Nanobody recognition of a DUF2190 family protein

The target, a DUF2190 family protein from Aestuariivirga sp., presented a site of loops and strands in which acidic and basic side chains lay among histidines and a tryptophan. The chemical problem was to cover the nonpolar faces of these groups while finding partners for polar atoms that binding would strip of water.

Target sequence, possibly a single domain: MNNFVHEGHFLEVTAPYDVTSGDGLLRGALFGIATSWARQGETVSISTAGVFDLKRETDEHWEVGEPIYWDDAGKRFTREAKGAVMVGVAVSHTRGQDHPWVRGKLIGHAALQESRNDPT

Starting nanobody: DVQLVESGGGLVQAGGSLGLSCAASGTTIRFKWMGWYRQAPGKQREMVATSNSPGNTYYADSAKGRFTISRDNAKNTVYLQMNSLKPEDTAVYYCNYYEGRAGDGPLDYWGQGTQVTVSS

Predicted complex (target, then binder):
């Protein structure tokens, strides 16, 4: 393929806010997991693909196959679709309050960011 | 089947230190959610520390700053380093293995426990 550049699994972006390794980072329709610490305005590498244990509120639960949303206002992963964008899918059942993670596969972008404001 | 064998329990003076080990067999602990729990006589079992990878851990408030969960995937072993021990830490300590599987429900295995006694 003459138009192939690279896998796109890691991308460098300008951090839109302070991040540390493992934080979600949304920039437009681009979503990934920060690979390092960065201040707002600094360049950081984000991982856009793979399976991650994502920090969750311990009162939110997922079953395998359920969508994972990013609430950019709250800077958190959530079950709640309203006001958030889909970024992944759970690949493991969550375990109560003792393990504050959801194991999710990233879909490689933020889905339907513009359409959340469309009239229905 | 998965087996978990705890060791390293014993009698220790208040303010002392103790290291627990949990050797796993019948599975690999890599990418599994592992934990240490404890149960004092007449009390419910409570989480002490959990981990999904060598650098990703979660602690009960009573353990923060004093206890450290760690793992050695090559030895298939999980550890709990307990420092600054208090009489309130006296309990049977259990190793836990959790795997949130698709389709068949989660796997949740426990060791037989190791006694920790902290004298004042």
């Amino acid at each position: 393929m003459n138009n192939f550049v690279h896998e796109g699994h890691f991308l460098e972006v300008t951090a839109p806010y302070d991040v540390t390794s493992g934080d979600g980072l949304l920039r437009g329709a681009l979503f990934g997991i920060a690979t390092s610490w960065a201040r707002q305005g600094e360049t950081v590498s984000i991982s856009t693909a793979g399976v991650f244990d994502l920090k969750r509120e311990t009162d939110e639960h997922w079953e395998v196959g359920e969508p994972i949303y990013w609430d950019d206002a709250g800077k958190r992963f959530t079950r709640e679709a309203k006001g958030a964008v889909m970024v992944g899918v759970a690949v493991s059942h969550t375990r109560g309050q003792d393990h504050p993670w959801v194991r999710g596969k990233l879909i490689g972008h933020a889905a339907l960011q513009e359409s959340r404001n469309d009239p229905t | 089947d998965v087996q978990l064998v705890e060791s390293g329990g014993g009698l220790v003076q208040a303010g002392g230190s103790l290291g627990l080990s949990c050797a796993a067999s019948g599975t690999t602990i890599r990418f599994k959610w592992m934990g240490w729990y404890r149960q004092a006589p007449g009390k419910q079992r409570e989480m002490v520390a959990t981990s999904n990878s060598p650098g990703n851990t979660y602690y009960a408030d009573s353990a923060k700053g004093r206890f450290t969960i760690s793992r050695d995937n090559a030895k298939n072993t999980v550890y709990l380093q307990m420092n600054s021990l208090k009489p309130e830490d006296t309990a049977v300590y259990y190793c836990n293995y959790y795997e949130g599987r698709a389709g068949d429900g989660p796997l949740d295995y426990w060791g037989q426990g190791t006694q920790v006694t902290v004298s004042s």

All structures and shifts in binding came from computation, not experiment. Residues were numbered sequentially along each chain, without an antibody numbering scheme. Each variant was made from, and compared with, the best design so far, called the parent.

Variant 1. N96V, in the binder's CDR3, was predicted to be severely damaging. Asn96 had formed a hydrogen bond with target Arg95, which the hydrocarbon side chain of valine could not supply. That loss was a plausible cause, although the variant could not be placed reliably on the target.

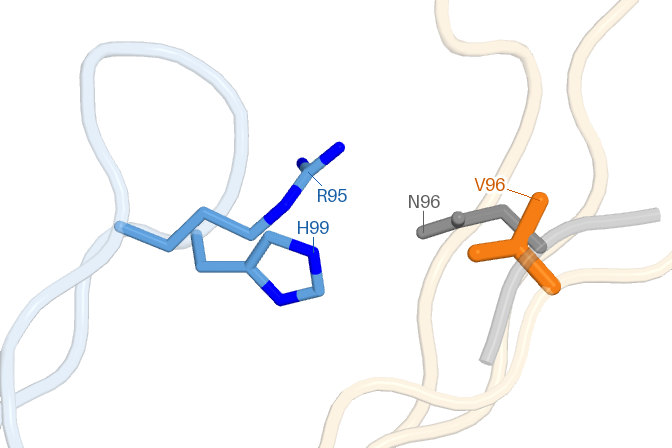
The N96V site beside target Arg95 and His99, with the old side chain gray, the new one orange and target residues blue. These views use one predicted model apiece and draw its polar contacts as dashes; the text follows the consensus of the predictions, so the two can differ.

Variant 2. With W33Q in CDR1, the nanobody was expected to be a much weaker binder. Trp33 had hydrogen-bonded to target Asp53 and lain against Asp53, Thr94, Arg95, His99 and Trp101. No dependable complex emerged with glutamine, whose flexible, polar side chain probably covered this surface poorly.

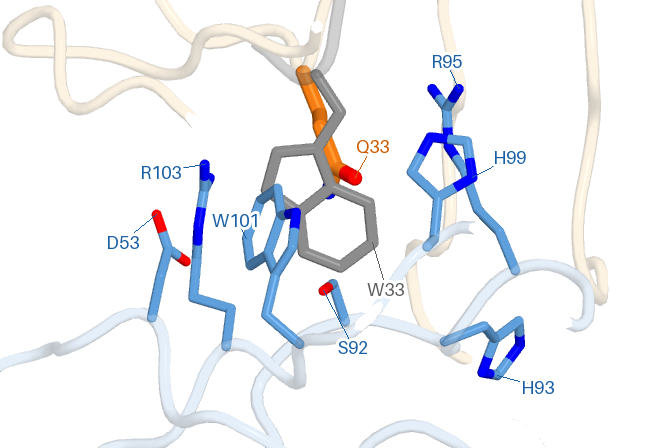
W33Q among target Asp53, Arg95, His99 and Trp101.

Variant 3. N96H was also predicted to be highly damaging, and left the binding geometry uncertain. Histidine can accept a hydrogen bond, but its bulkier ring may not have met target Arg95 as the asparagine amide had. Together with valine, it suggested that both polarity and shape mattered here.

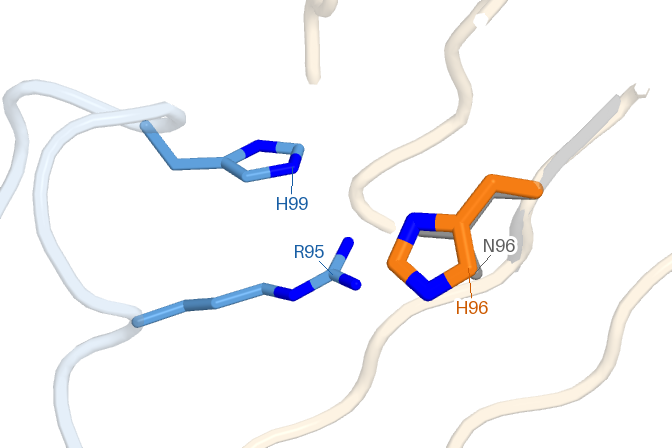
N96H near target Arg95 and His99, with the variant superimposed on the parent's pose.

Variant 4. W33L was predicted to be advantageous. Leucine gave up tryptophan's hydrogen bond to target Asp53 and its packing with Asp53 and Thr94, but still rested on Arg95, His99 and Trp101. Binder Tyr58 gained contact with His99, while Thr50 lost it. A compact nonpolar group apparently fitted well enough to make the hydrogen bond dispensable. This variant became the parent.

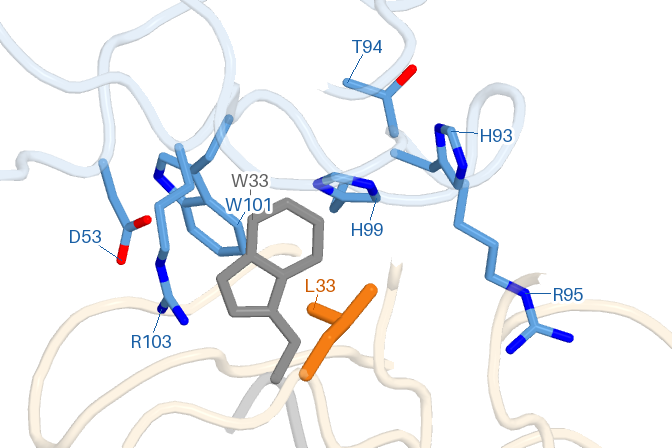
W33L with target Asp53, Thr94, Arg95, His99 and Trp101.

Variant 5. The CDR3 replacement G100D was expected to give a far weaker binder. In the starting design, the backbone of Gly100 had hydrogen-bonded to target Ser92 and to the backbone of His93. The aspartate variant had no credible docked arrangement, perhaps because a side chain obstructed so close an approach.

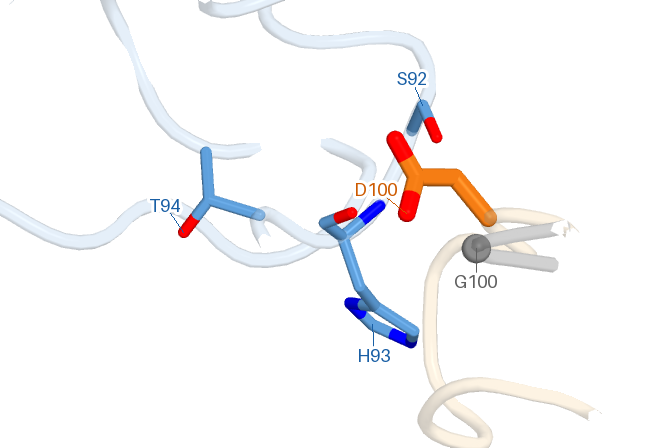
G100D beside target Ser92, His93 and Thr94, overlaid on the parent's pose.

Variant 6. G100R was likewise predicted to be very damaging, with no trustworthy model of the complex. Since opposite charges fared alike, the likelier explanation was that glycine's small size or backbone freedom permitted the pairing with target His93.

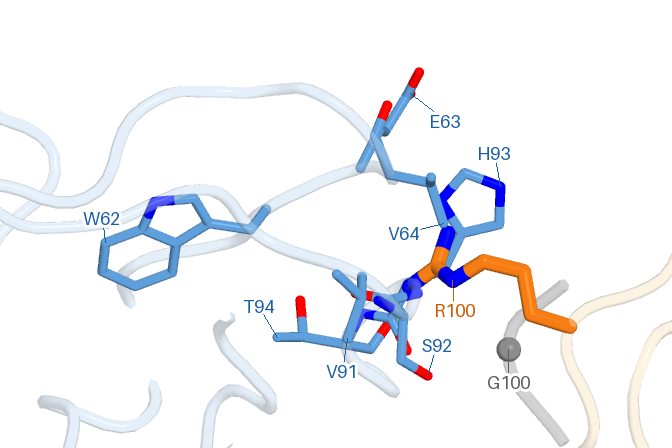
G100R near target Val64, Ser92 and His93, overlaid on the parent's pose.

Variant 7. A much weaker binder was expected from Y58N in CDR2. Tyr58 had spread across target Asp98, His99, Pro100 and Trp101. The new contacts could not be established, but a short amide presumably could not replace the broad ring, a shape well suited to packing against proline.

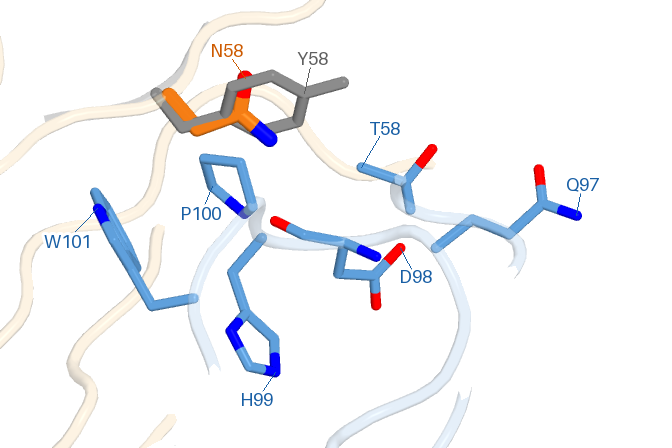
Y58N facing target Asp98, His99, Pro100 and Trp101, superimposed on the parent's pose.

Variant 8. D108E, in CDR3, was predicted to be severely damaging. Asp108 had made a salt bridge with target Arg95. Glutamate preserved the charge, yet yielded no well-defined complex. Its extra methylene may have misplaced the carboxylate at an arginine that several binder side chains already engaged.

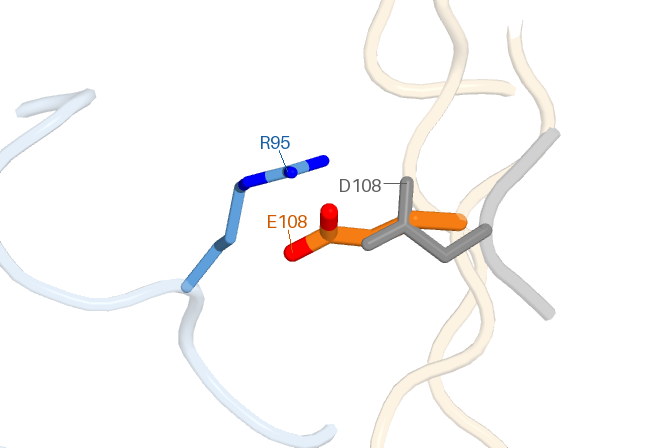
D108E opposite target Arg95, overlaid on the parent's pose.

Variant 9. L33R was expected to make a far weaker binder, and its placement on the target was unresolved. Leu33 had packed against target Arg95, His99 and Trp101. Arginine would have brought a positive charge close to Arg95, probably incurring both repulsion and a cost for shedding water.

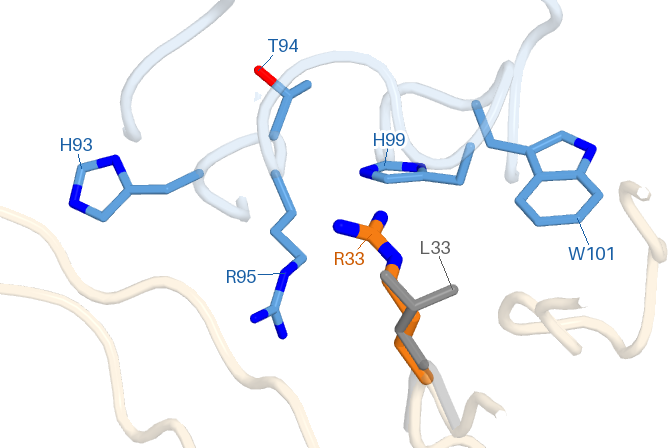
L33R near target Arg95, His99 and Trp101, superimposed on the parent's pose.

Variant 10. R101I, in CDR3, was expected to produce a stronger binder. Arg101 had hydrogen-bonded through its backbone to target His93; isoleucine instead packed against Ser92. In CDR2, Thr50 and Asn52 gained hydrogen bonds to target His99, and Thr50 packed on it again. Meanwhile, Leu33 and Asn52 lost contact with target Trp101, and Tyr58 with His99. The benefit could have come from local packing or from this wider adjustment. The variant, carrying W33L and R101I, became the parent.

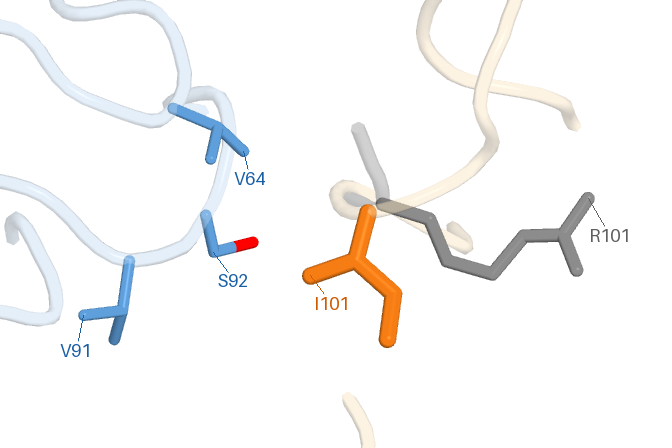
R101I beside target Val64, Val91 and Ser92.

Variant 11. The CDR2 replacement N56S was predicted to be tolerated, with essentially no change in binding. Like asparagine, serine hydrogen-bonded to target Asp53 and touched Trp101, and it also packed against Asp53. Binder Asn52 gained contact with Arg103, and Tyr58 with Trp101. Either small polar residue seemed adequate, and the parent was retained.

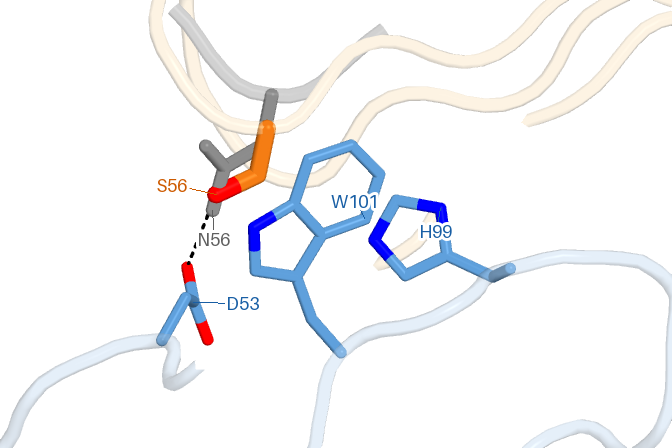
N56S with target Asp53, His99 and Trp101.

Variant 12. F31T, in CDR1, was predicted to be damaging. The backbone hydrogen bond to target Arg103 survived, so the immediate contact did not explain the result. Elsewhere, Thr50 and Asn52 lost their hydrogen bonds to His99, while Leu33 and Asn52 regained contact with Trp101, and Tyr58 with His99. Phenylalanine may have helped indirectly by positioning the loops.

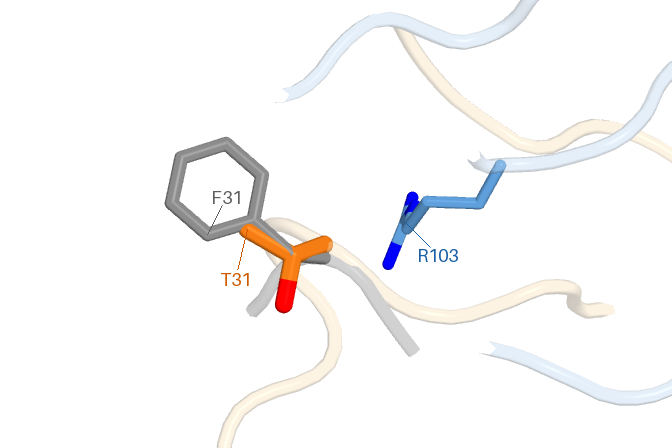
F31T beside target Arg103.

Variant 13. With T57N in CDR2, binding was predicted to be about the same. Both threonine and asparagine only grazed target Trp101, which probably explained why the exchange was tolerated. The parent stayed in place.

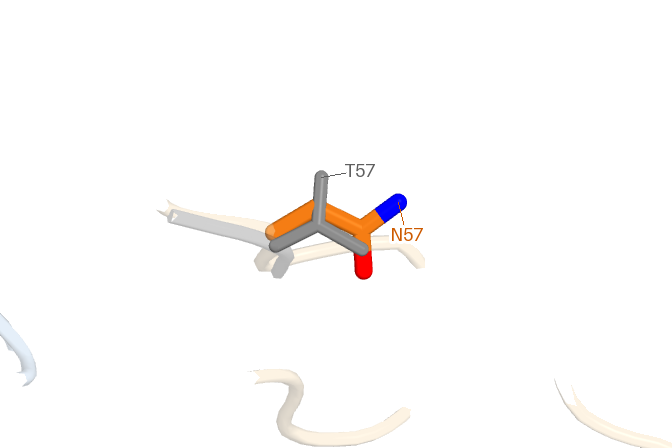
The T57N site, with no target residue near enough to be drawn.

Variant 14. L33N was predicted to be highly damaging. Leucine had lain against target Arg95 and His99, whereas asparagine gave no convincing bound structure. Because the two are similar in size, the comparison pointed to a need for nonpolar surface, as glutamine had suggested.

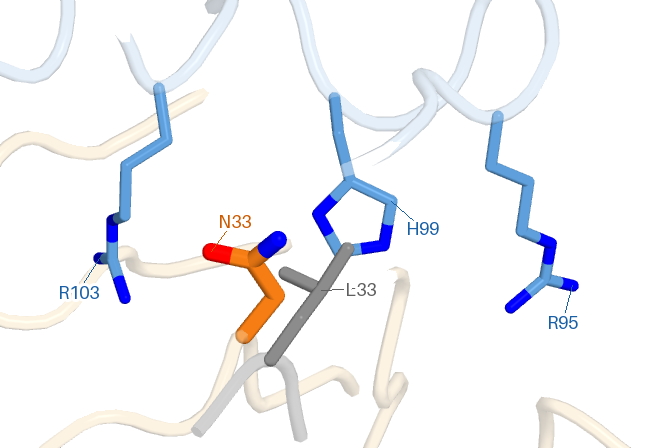
L33N near target Arg95, His99 and Arg103.

Variant 15. The L33Y variant was expected to be a much weaker binder. Tyrosine hydrogen-bonded to target Asp53 and packed against Asp53, His99, Trp101 and Arg103, but lacked the Arg95 contact that both leucine and tryptophan had made. Binder Asn52 and Tyr58 gained packing, while the hydrogen bonds from Thr50 and Asn52 to His99 disappeared. The added contacts apparently did not repay these losses.

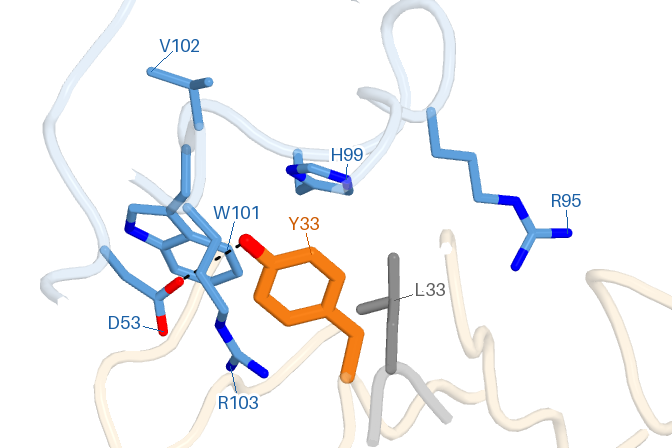
L33Y among target Asp53, Arg95, His99, Trp101 and Arg103.

Variant 16. Y58V was predicted to be severely damaging. Tyrosine had covered target Asp98 and Pro100; valine touched Lys55, Pro100 and Trp101 in a shifted binding orientation. Despite some new packing, the hydrogen bonds from binder Phe31 to Arg103 and Tyr37 to Asp98 were lost, as was the contact of Leu33 with Arg95. As with asparagine, a smaller residue seemed unable to anchor the nanobody.

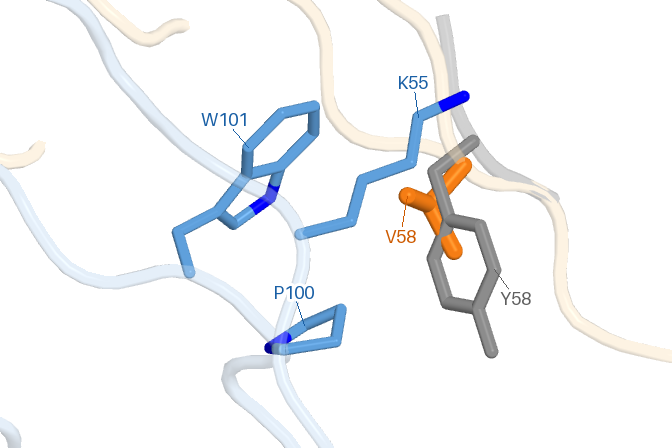
Y58V with target Lys55, Pro100 and Trp101, with the parent superimposed on the new pose.

The best design was variant 10, combining W33L and R101I. It was expected to be a far stronger binder than the starting nanobody, although its interface was modelled with only moderate confidence.

Final sequence: DVQLVESGGGLVQAGGSLGLSCAASGTTIRFKLMGWYRQAPGKQREMVATSNSPGNTYYADSAKGRFTISRDNAKNTVYLQMNSLKPEDTAVYYCNYYEGIAGDGPLDYWGQGTQVTVSS

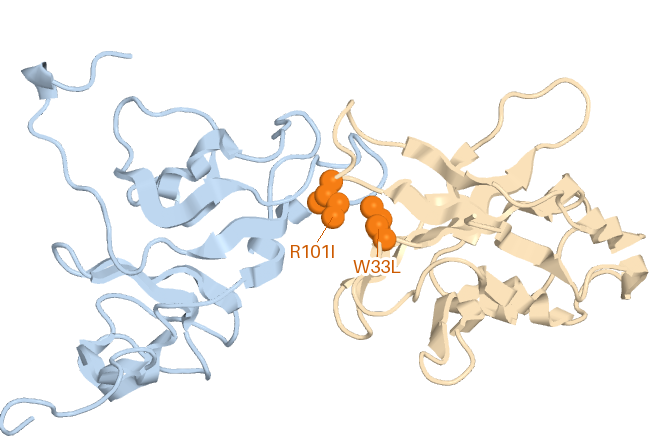
The whole final complex, with the target pale blue, the binder pale orange and the replaced side chains as orange spheres.

The predictions favored a binder fitted closely around target Arg95, Asp98 and His99. Arg95 was best served by a short carboxylate at binder position 108, asparagine at 96 and compact, nonpolar leucine at 33. Binder Tyr37 hydrogen-bonded to Arg95 and Asp98, Tyr98 engaged Thr94 and Arg95, and Thr50 and Asn52 bonded to His99, though none of these four was varied.

Around this center, the models preferred a broad aromatic ring at binder position 58 over target Asp98 and Pro100, glycine at 100 against His93, isoleucine over arginine at 101 beside Ser92, and phenylalanine over threonine at 31. Positions 56 and 57 each accepted another small polar residue. The replacements to avoid were polar or charged residues, including tyrosine, at 33, valine or histidine at 96, smaller residues at 58, charged side chains at 100 and a longer acid at 108.